# Mutating an antibody against a Bacteroides 4Fe-4S binding protein

Our target is a 4Fe-4S binding protein from Bacteroides, or possibly one domain of it: MMNNKKKVSIQIDADKCVACWKCMDRCRYDVLTKVEFPFHKHVAVEHPENCIGCLHCMNACKYQAIDVTRFR

Our starting binder is an antibody Fv: VH: QVQLQQPGADLVRPGVSVKLSCKASGYTFTKHRINWVKQRPGQGLEWIGMIRADDDIIRLSQKFKDKATLTVDKSSSTAYMQLSSPTSEDSAVYYCARLDYTRKAWDYWGQGTLVTVSA VL: DIVLTQSPASLTVSLGQRATISCRASKSLSVGDYKLLEWYQQKPGQPPKLLIYRASNLASGIPARFSGSGSRTDFTLTINPVEADDVATYYCQQGWEPPDTFGGGTKLEIK

The predicted pose of the binder on its target:
């Protein structure tokens, strides 16, 4: 059994998200997914284990809805 | 054993759309992105685009936005790429490959389909 | 888009010699402990085969005479010693950001 220690934290503030999906276009490793409810859409974290901490998604978000932190 | 199975060749008339298949086996199809690559004879590798098999999210390179359409059929674990309005410039080998999220690399490739667009 | 420049375009070596292939990226491919540069081998009539992932990790079933090194923008594939089975074209690929891009390839031939 192996549970890798968290090296990267990624969190979404759904209230700030405007569902433009630009963050997902920047993520090569499919960490993020769409949440699409009627009249309420936002990005969510689906596969945090795939994240490399490159910050592309955070840097693409003009609404500061994504926070990525690397731990060391 | 992971395999991506592609037909070996497809002879295509100009202007008649062609749909290329990539059948996956030996792994959970929905857990991996499928990428498509073009290679003209004696030339390098050119990324066409990708599709996320679980939710059908697609990204195409700008060059191929009006040329290629990517789909998946989850029930048959098959990815498809359709080439619209083929010309001689579309004659190439077309590969599919899966992205492995642990290695961050394309660890398995199909054998490729040679598309020949007759003049 | 990230440009990958391979050199040389072709190279001819004797059996048992060392071959060195360079890939230079237009942006750094390094973040934390990740170095997002892959190497593939392609023999005529075959699909590319993964050799090296994340700059220096040997893919399953690949002989130890293949190795990768480098960081940031400068990466190297080394084949030592070169064997007859290594006649192929070698490509680098960046995993840093979409769109996915490849180097132009390096053809390896044996004298």
């Amino acid at each position: 059994m192996m549970n890798n220690k968290k090296k990267v934290s990624i969190q979404i503030d759904a209230d700030k998200c405007v569902a433009c999906w630009k963050c997902m276009d920047r993520c090569r490793y499919d960490v993020l997914t769409k949440v699409e409810f009627p009249f309420h859409k936002h990005v969510a974290v689906e596969h945090p284990e795939n994240c490399i901490g490159c910050l592309h998604c955070m840097n693409a978000c003009k609404y500061q809805a994504i926070d990525v932190t690397r731990f060391r | 054993q992971v395999q991506l199975q592609q037909p070996g060749a497809d002879l295509v008339r100009p202007g008649v759309s062609v749909k290329l298949s990539c059948k996956a086996s030996g792994y959970t199809f929905t857990k991996h992105r499928i990428n498509w690559v073009k290679q003209r004879p004696g030339q390098g590798l050119e990324w066409i685009g990708m599709i996320r098999a679980d939710d059908d999210i697609i990204r195409l390179s700008q060059k191929f936005k009006d040329k290629a359409t990517l789909t998946v059929d989850k029930s048959s674990s098959t990815a498809y790429m359709q080439l619209s309005s083929p010309t001689s410039e579309d004659s190439a080998v077309y590969y599919c490959a899966r992205l492995d999220y642990t290695r961050k690399a394309w660890d398995y490739w199909g054998q490729g389909t040679l598309v020949t667009v007759s003049a | 888009d990230i440009v990958l420049t391979q050199s040389p375009a072709s190279l001819t070596v004797s059996l048992g010699q060392r071959a060195t292939i360079s890939c230079r990226a237009s942006k750094s491919l390094s973040v934390g402990d990740y170095k997002l540069l892959e190497w593939y081998q392609q023999k005529p009539g075959q699909p590319p085969k993964l050799l090296i992932y994340r700059a220096s990790n040997l893919a399953s079933g690949i002989p130890a005479r293949f190795s990768g090194s480098g960081s940031r923008t400068d990466f190297t594939l080394t084949i030592n010693p070169v064997e007859a089975d290594d006649v192929a074209t070698y490509y680098c690929q960046q995993g840093w950001e979409p769109p996915d891009t490849f180097g132009g390839g390096t053809k390896l031939e044996i004298k």

The site spans the target's M24 to K34 and N50 to H56, with E46 and R70 contributing. We number each chain sequentially; residues labelled heavy-chain or light-chain are the antibody's, and all others are the target's. Every structure and outcome here is predicted by computation at the interface, not measured. We compare each variant with the parent, the best design so far.

## Heavy-chain R to V at position 33

This CDR-H1 arginine lies against R28, hydrogen-bonds to the backbone of C27 and R28, and forms a salt bridge with D30. With valine, the variant scores far below the parent and has no reliable pose. Valine's side chain cannot donate hydrogen bonds, which this spot probably needs. We keep arginine.

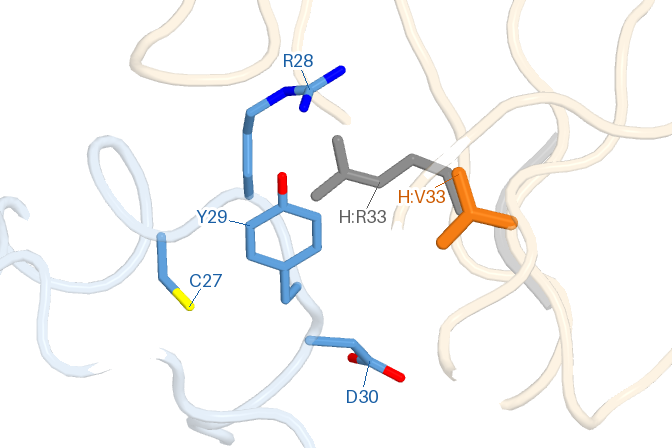
Heavy-chain R to V at position 33, with the old side chain gray, the new one orange and target residues C27 to D30 blue. These views use one predicted model apiece and draw its polar contacts as dashes; the text follows the consensus of the predictions, so the two can differ.

## Heavy-chain I to Y at position 57

In CDR-H2, isoleucine rests on M24. The calculation favors tyrosine, and this variant becomes the parent. Tyrosine keeps M24, reaches K34 and hydrogen-bonds to D25, while heavy-chain L99 picks up R28. A ring with a polar tip seems to suit this mixed surface.

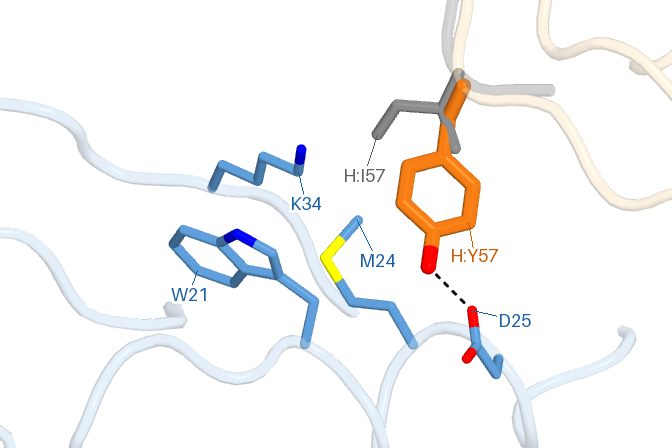
Heavy-chain I to Y at position 57, near M24, D25 and K34.

## Light-chain Y to V at position 34

This CDR-L1 tyrosine leans on I52. Valine is expected to hurt, so tyrosine stays. The shorter side chain only grazes I52, likely leaving it poorly covered. Heavy-chain K104 also loses its bond to the N50 backbone, and light-chain D33 its salt bridge with K7.

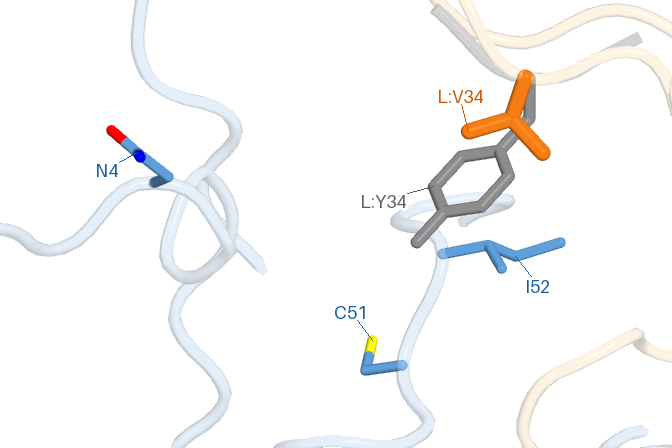
Light-chain Y to V at position 34, near C51 and I52.

## Light-chain P to I at position 98

Proline in CDR-L3 touches R26 and R28. Isoleucine scores about level, and the parent stands. It keeps R28 but lets go of R26, and a few heavy-chain contacts with D25 and R28 disappear, apparently at little cost.

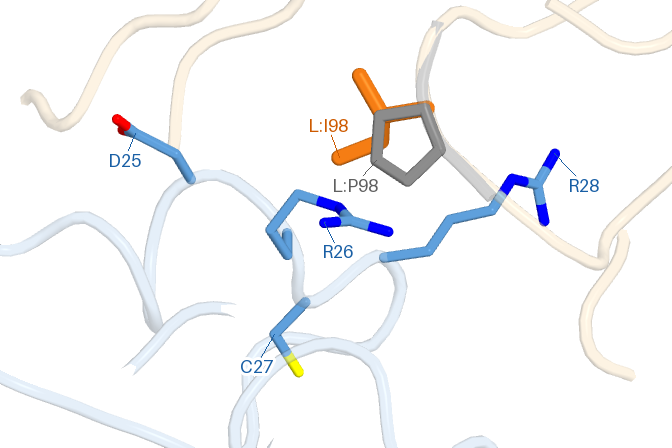
Light-chain P to I at position 98, near R26 and R28.

## Heavy-chain R to E at position 59

This CDR-H2 arginine lies along D25 and pairs with its charge. Glutamate brings a large predicted loss, and we discard it. No convincing pose emerges, plausibly because one acid now faces another.

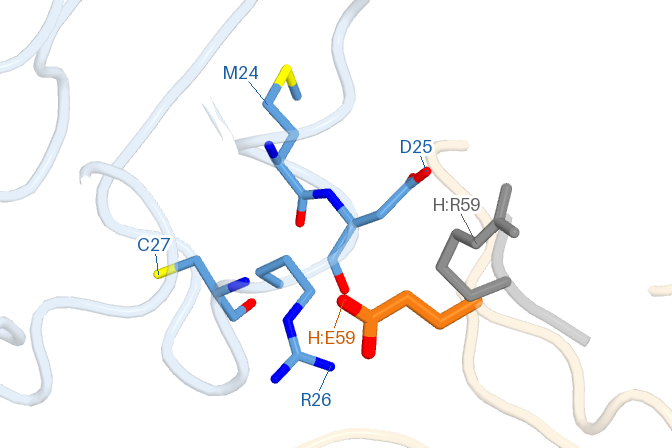
Heavy-chain R to E at position 59, laid onto the parent's pose near M24 to C27.

## Heavy-chain R to Q at position 33

We return to the arginine that engages C27, R28 and D30. Glutamine outperforms it in silico and gives us a new parent. It hydrogen-bonds to D30 and the R28 backbone. Heavy-chain R59 trades its D25 salt bridge for bonds to the M24 and C27 backbone, and light-chain L36 meets Y29. So position 33 appears to need a hydrogen-bond donor more than a positive charge.

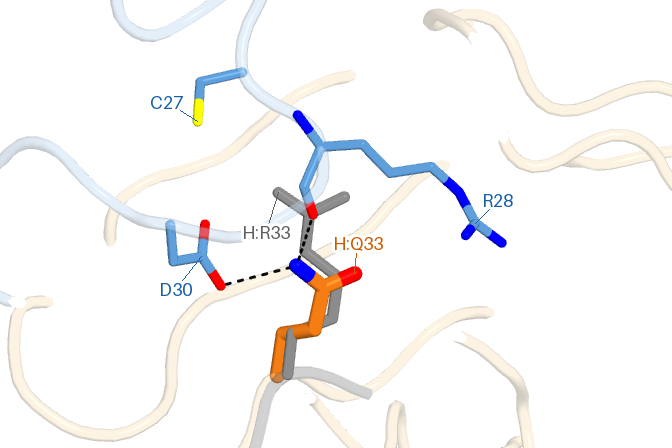
Heavy-chain R to Q at position 33, near C27, R28 and D30.

## Heavy-chain Y to Q at position 57

The tyrosine now touches M24 and K34 and bonds to both the side chain and backbone of D25. Glutamine is strongly disfavored, so we retain tyrosine. Only the M24 contact survives. Polarity alone seems a poor substitute for the ring's breadth and reach.

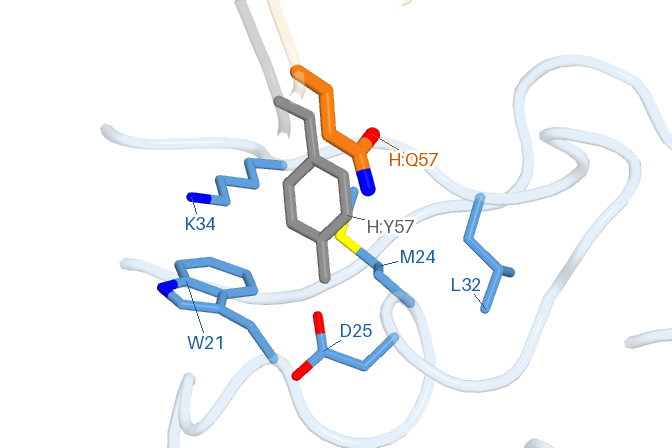
Heavy-chain Y to Q at position 57, near M24, D25 and K34.

## Heavy-chain K to S at position 31

This CDR-H1 lysine has no lasting contact with the target. Serine scores far below the parent and is dropped. It makes no lasting contact either, and although heavy-chain K104 loses a backbone bond to R28, the contacts do not explain so large an effect.

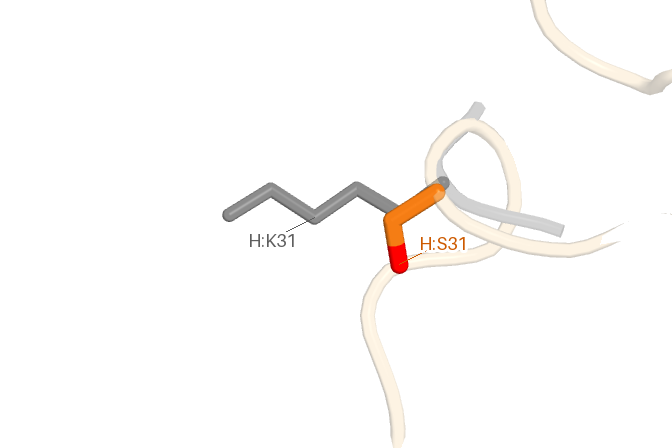
Heavy-chain K to S at position 31, with no target residue close enough to draw.

## Light-chain W to L at position 96

The CDR-L3 tryptophan covers I52, C54 and H56, and hydrogen-bonds to H56. Leucine makes little predicted difference, and we leave the parent alone. It touches only H56, and light-chain V31 loses I52 and R70. A new bond from light-chain E97 to H56 may partly compensate.

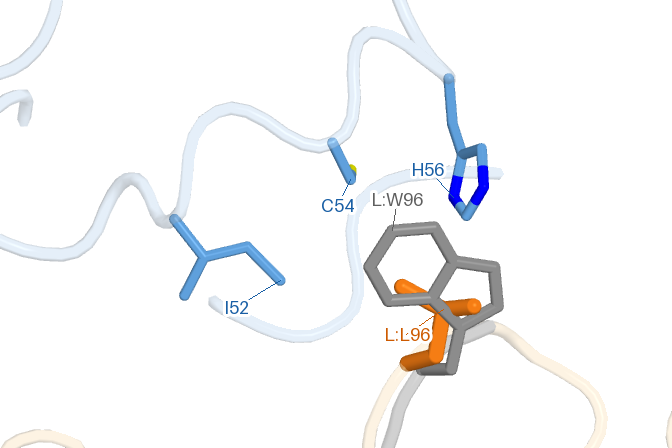
Light-chain W to L at position 96, near I52, C54 and H56.

## Light-chain G to L at position 32

This CDR-L1 glycine has no persistent target contact. Leucine yields a predicted gain, and we carry it forward. It settles against R70, probably using the arginine's nonpolar stem to extend the interface.

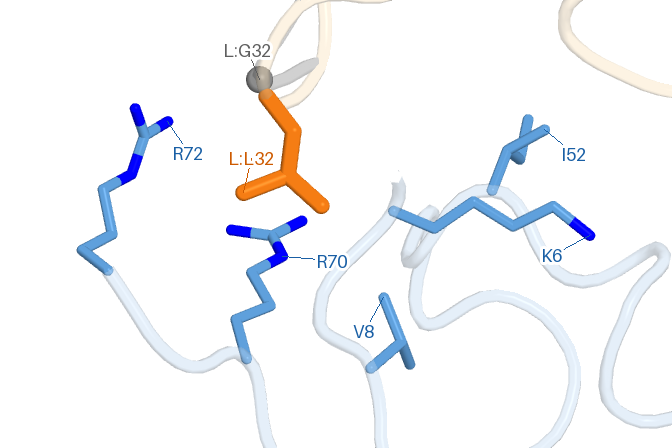
Light-chain G to L at position 32, near V8, I52 and R70.

## Light-chain D to P at position 100

This CDR-L3 aspartate forms a salt bridge with R28. The proline variant underperforms in silico, so aspartate remains. Proline touches R28 but cannot pair with its charge, and heavy-chain Q33 and K104 both lose hydrogen bonds to R28. The salt bridge may steady that whole network.

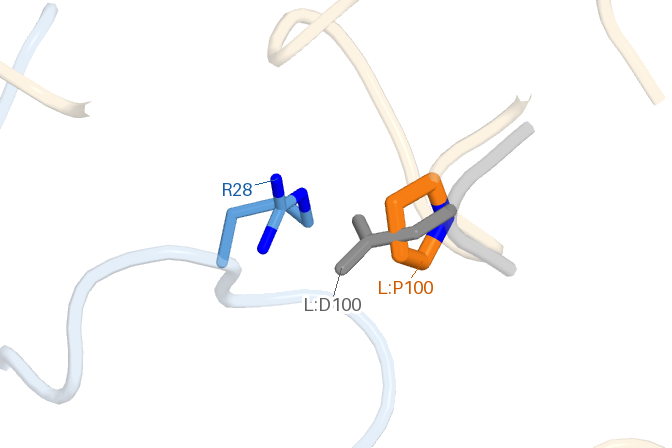
Light-chain D to P at position 100, beside R28.

## Light-chain A to G at position 59

This CDR-L2 alanine makes no steady contact with the target. Glycine scores much the same and is not adopted. It gains no contact, so the position probably matters little to this interface.

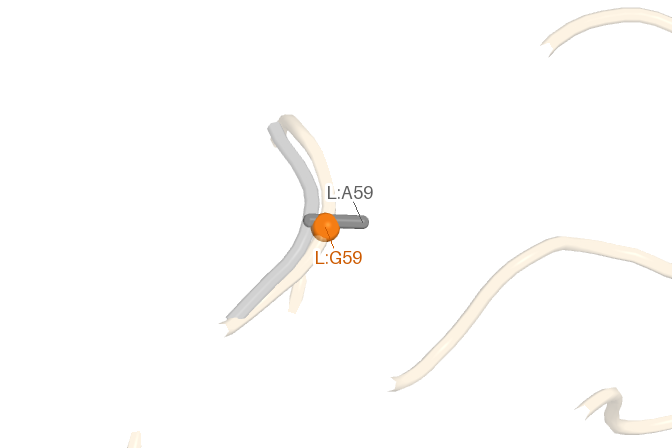
Light-chain A to G at position 59, with no target residue close enough to draw.

## Light-chain G to W at position 95

This CDR-L3 glycine hydrogen-bonds to Y29 through its backbone. Tryptophan is expected to hurt badly, and we keep glycine. The variant finds no dependable pose; most likely there is no room for a large ring so close to Y29.

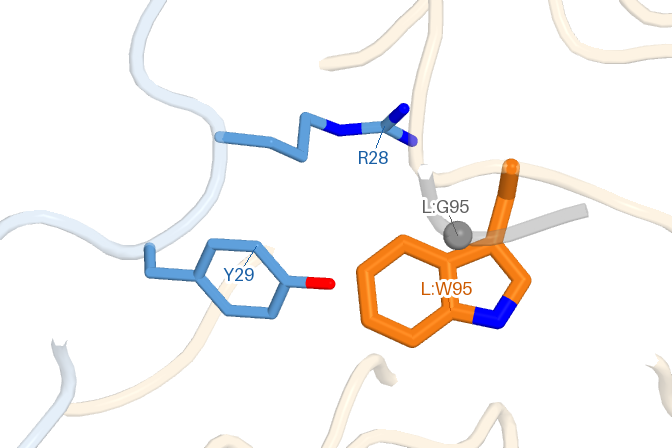
Light-chain G to W at position 95, near R28 and Y29.

## Heavy-chain Q to D at position 33

Our glutamine bonds to D30 and the R28 backbone. The calculation heavily disfavors aspartate, so glutamine stays. As with valine, the pose is uncertain. Neither side chain offers the donors that arginine and glutamine share, and aspartate probably repels D30 too.

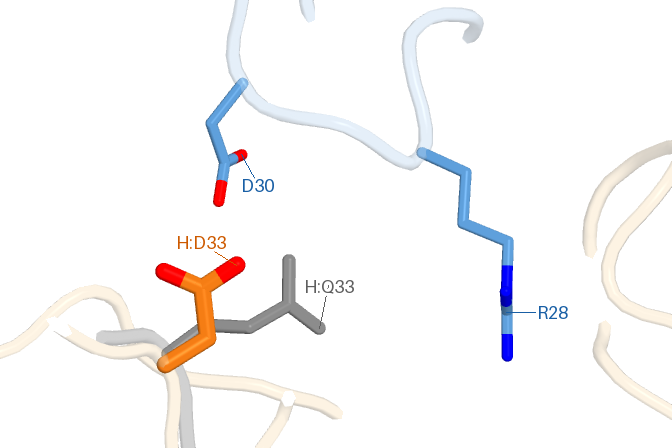
Heavy-chain Q to D at position 33, laid onto the parent's pose near R28 and D30.

## Light-chain L to F at position 36

This CDR-L1 leucine sits against I52. Phenylalanine produces a large predicted loss and is set aside. It still touches I52, but light-chain V31 and Y34 no longer do, and heavy-chain K104 loses its N50 backbone bond. The ring seems to crowd out its neighbors.

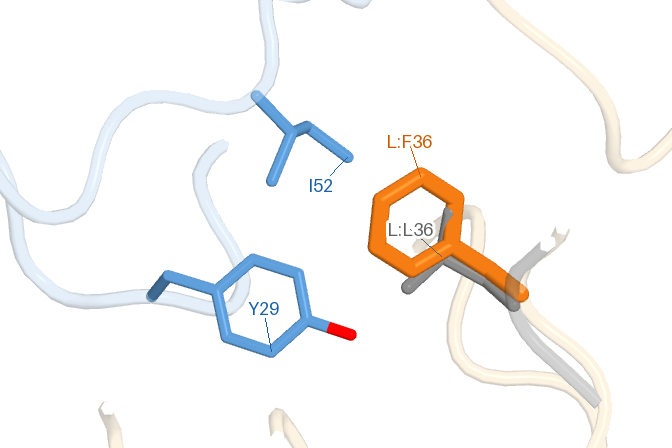
Light-chain L to F at position 36, near Y29 and I52.

## Light-chain L to F at position 32

The leucine we introduced rests on R70. Phenylalanine is roughly neutral in silico, so leucine stays. The ring reaches K7 and V8 as well as R70, but that wider footprint apparently adds little.

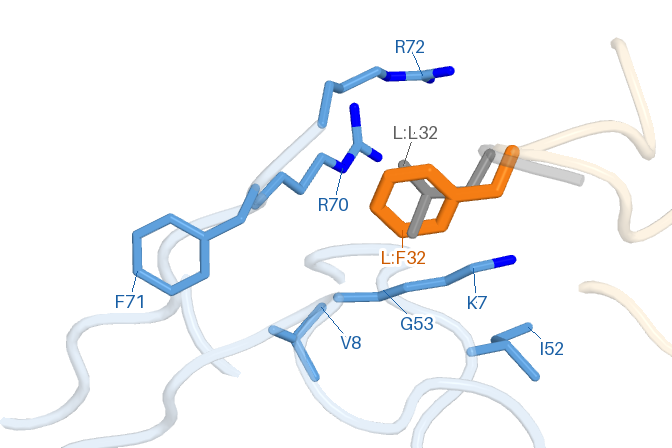
Light-chain L to F at position 32, near K7, V8 and R70.

## Light-chain W to L at position 96

We repeat this mutation with light-chain L32 in place; tryptophan still spans I52, C54 and H56. Again the variant scores about even, and we keep tryptophan. Leucine touches only H56, light-chain E97 bonds to H56, and light-chain V31 shifts from I52 to G53. The large ring looks dispensable.

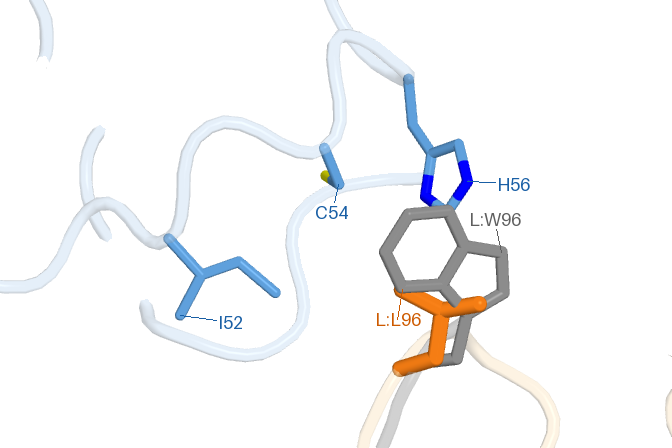
Light-chain W to L at position 96, near I52, C54 and H56.

## What this target wants from a binder

Our best design overall is: VH: QVQLQQPGADLVRPGVSVKLSCKASGYTFTKHQINWVKQRPGQGLEWIGMIRADDDYIRLSQKFKDKATLTVDKSSSTAYMQLSSPTSEDSAVYYCARLDYTRKAWDYWGQGTLVTVSA VL: DIVLTQSPASLTVSLGQRATISCRASKSLSVLDYKLLEWYQQKPGQPPKLLIYRASNLASGIPARFSGSGSRTDFTLTINPVEADDVATYYCQQGWEPPDTFGGGTKLEIK

It carries heavy-chain Q33 and Y57 and light-chain L32, scores far above the start, and has a confidently predicted interface.

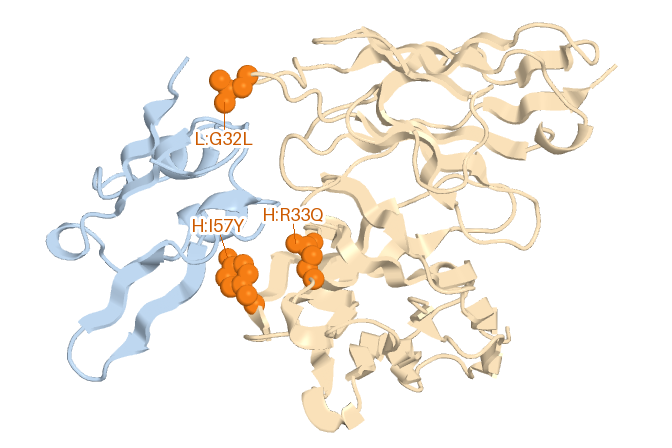
The final complex, with the target pale blue, the binder pale orange and the mutated side chains as orange spheres.

Along the target's M24 to D30, the predictions favor hydrogen-bond donors: glutamine at heavy-chain 33, tyrosine at 57 and arginine at 59. They disfavor acids facing D25 or D30, but favor aspartate at light-chain 100 opposite R28. Heavy-chain R52, Y101 and K104 also grip the site in the model, though we never vary them.

Around I52, the predictions favor a snug fit from light-chain Y34 and L36, with leucine or phenylalanine at light-chain 32 reaching R70. Light-chain 96 and 98 tolerate the aliphatic replacements we try. The calculation warns against shrinking light-chain 34, putting rings at light-chain 36 or 95, and assuming that a residue without contacts, such as heavy-chain K31, is free to change.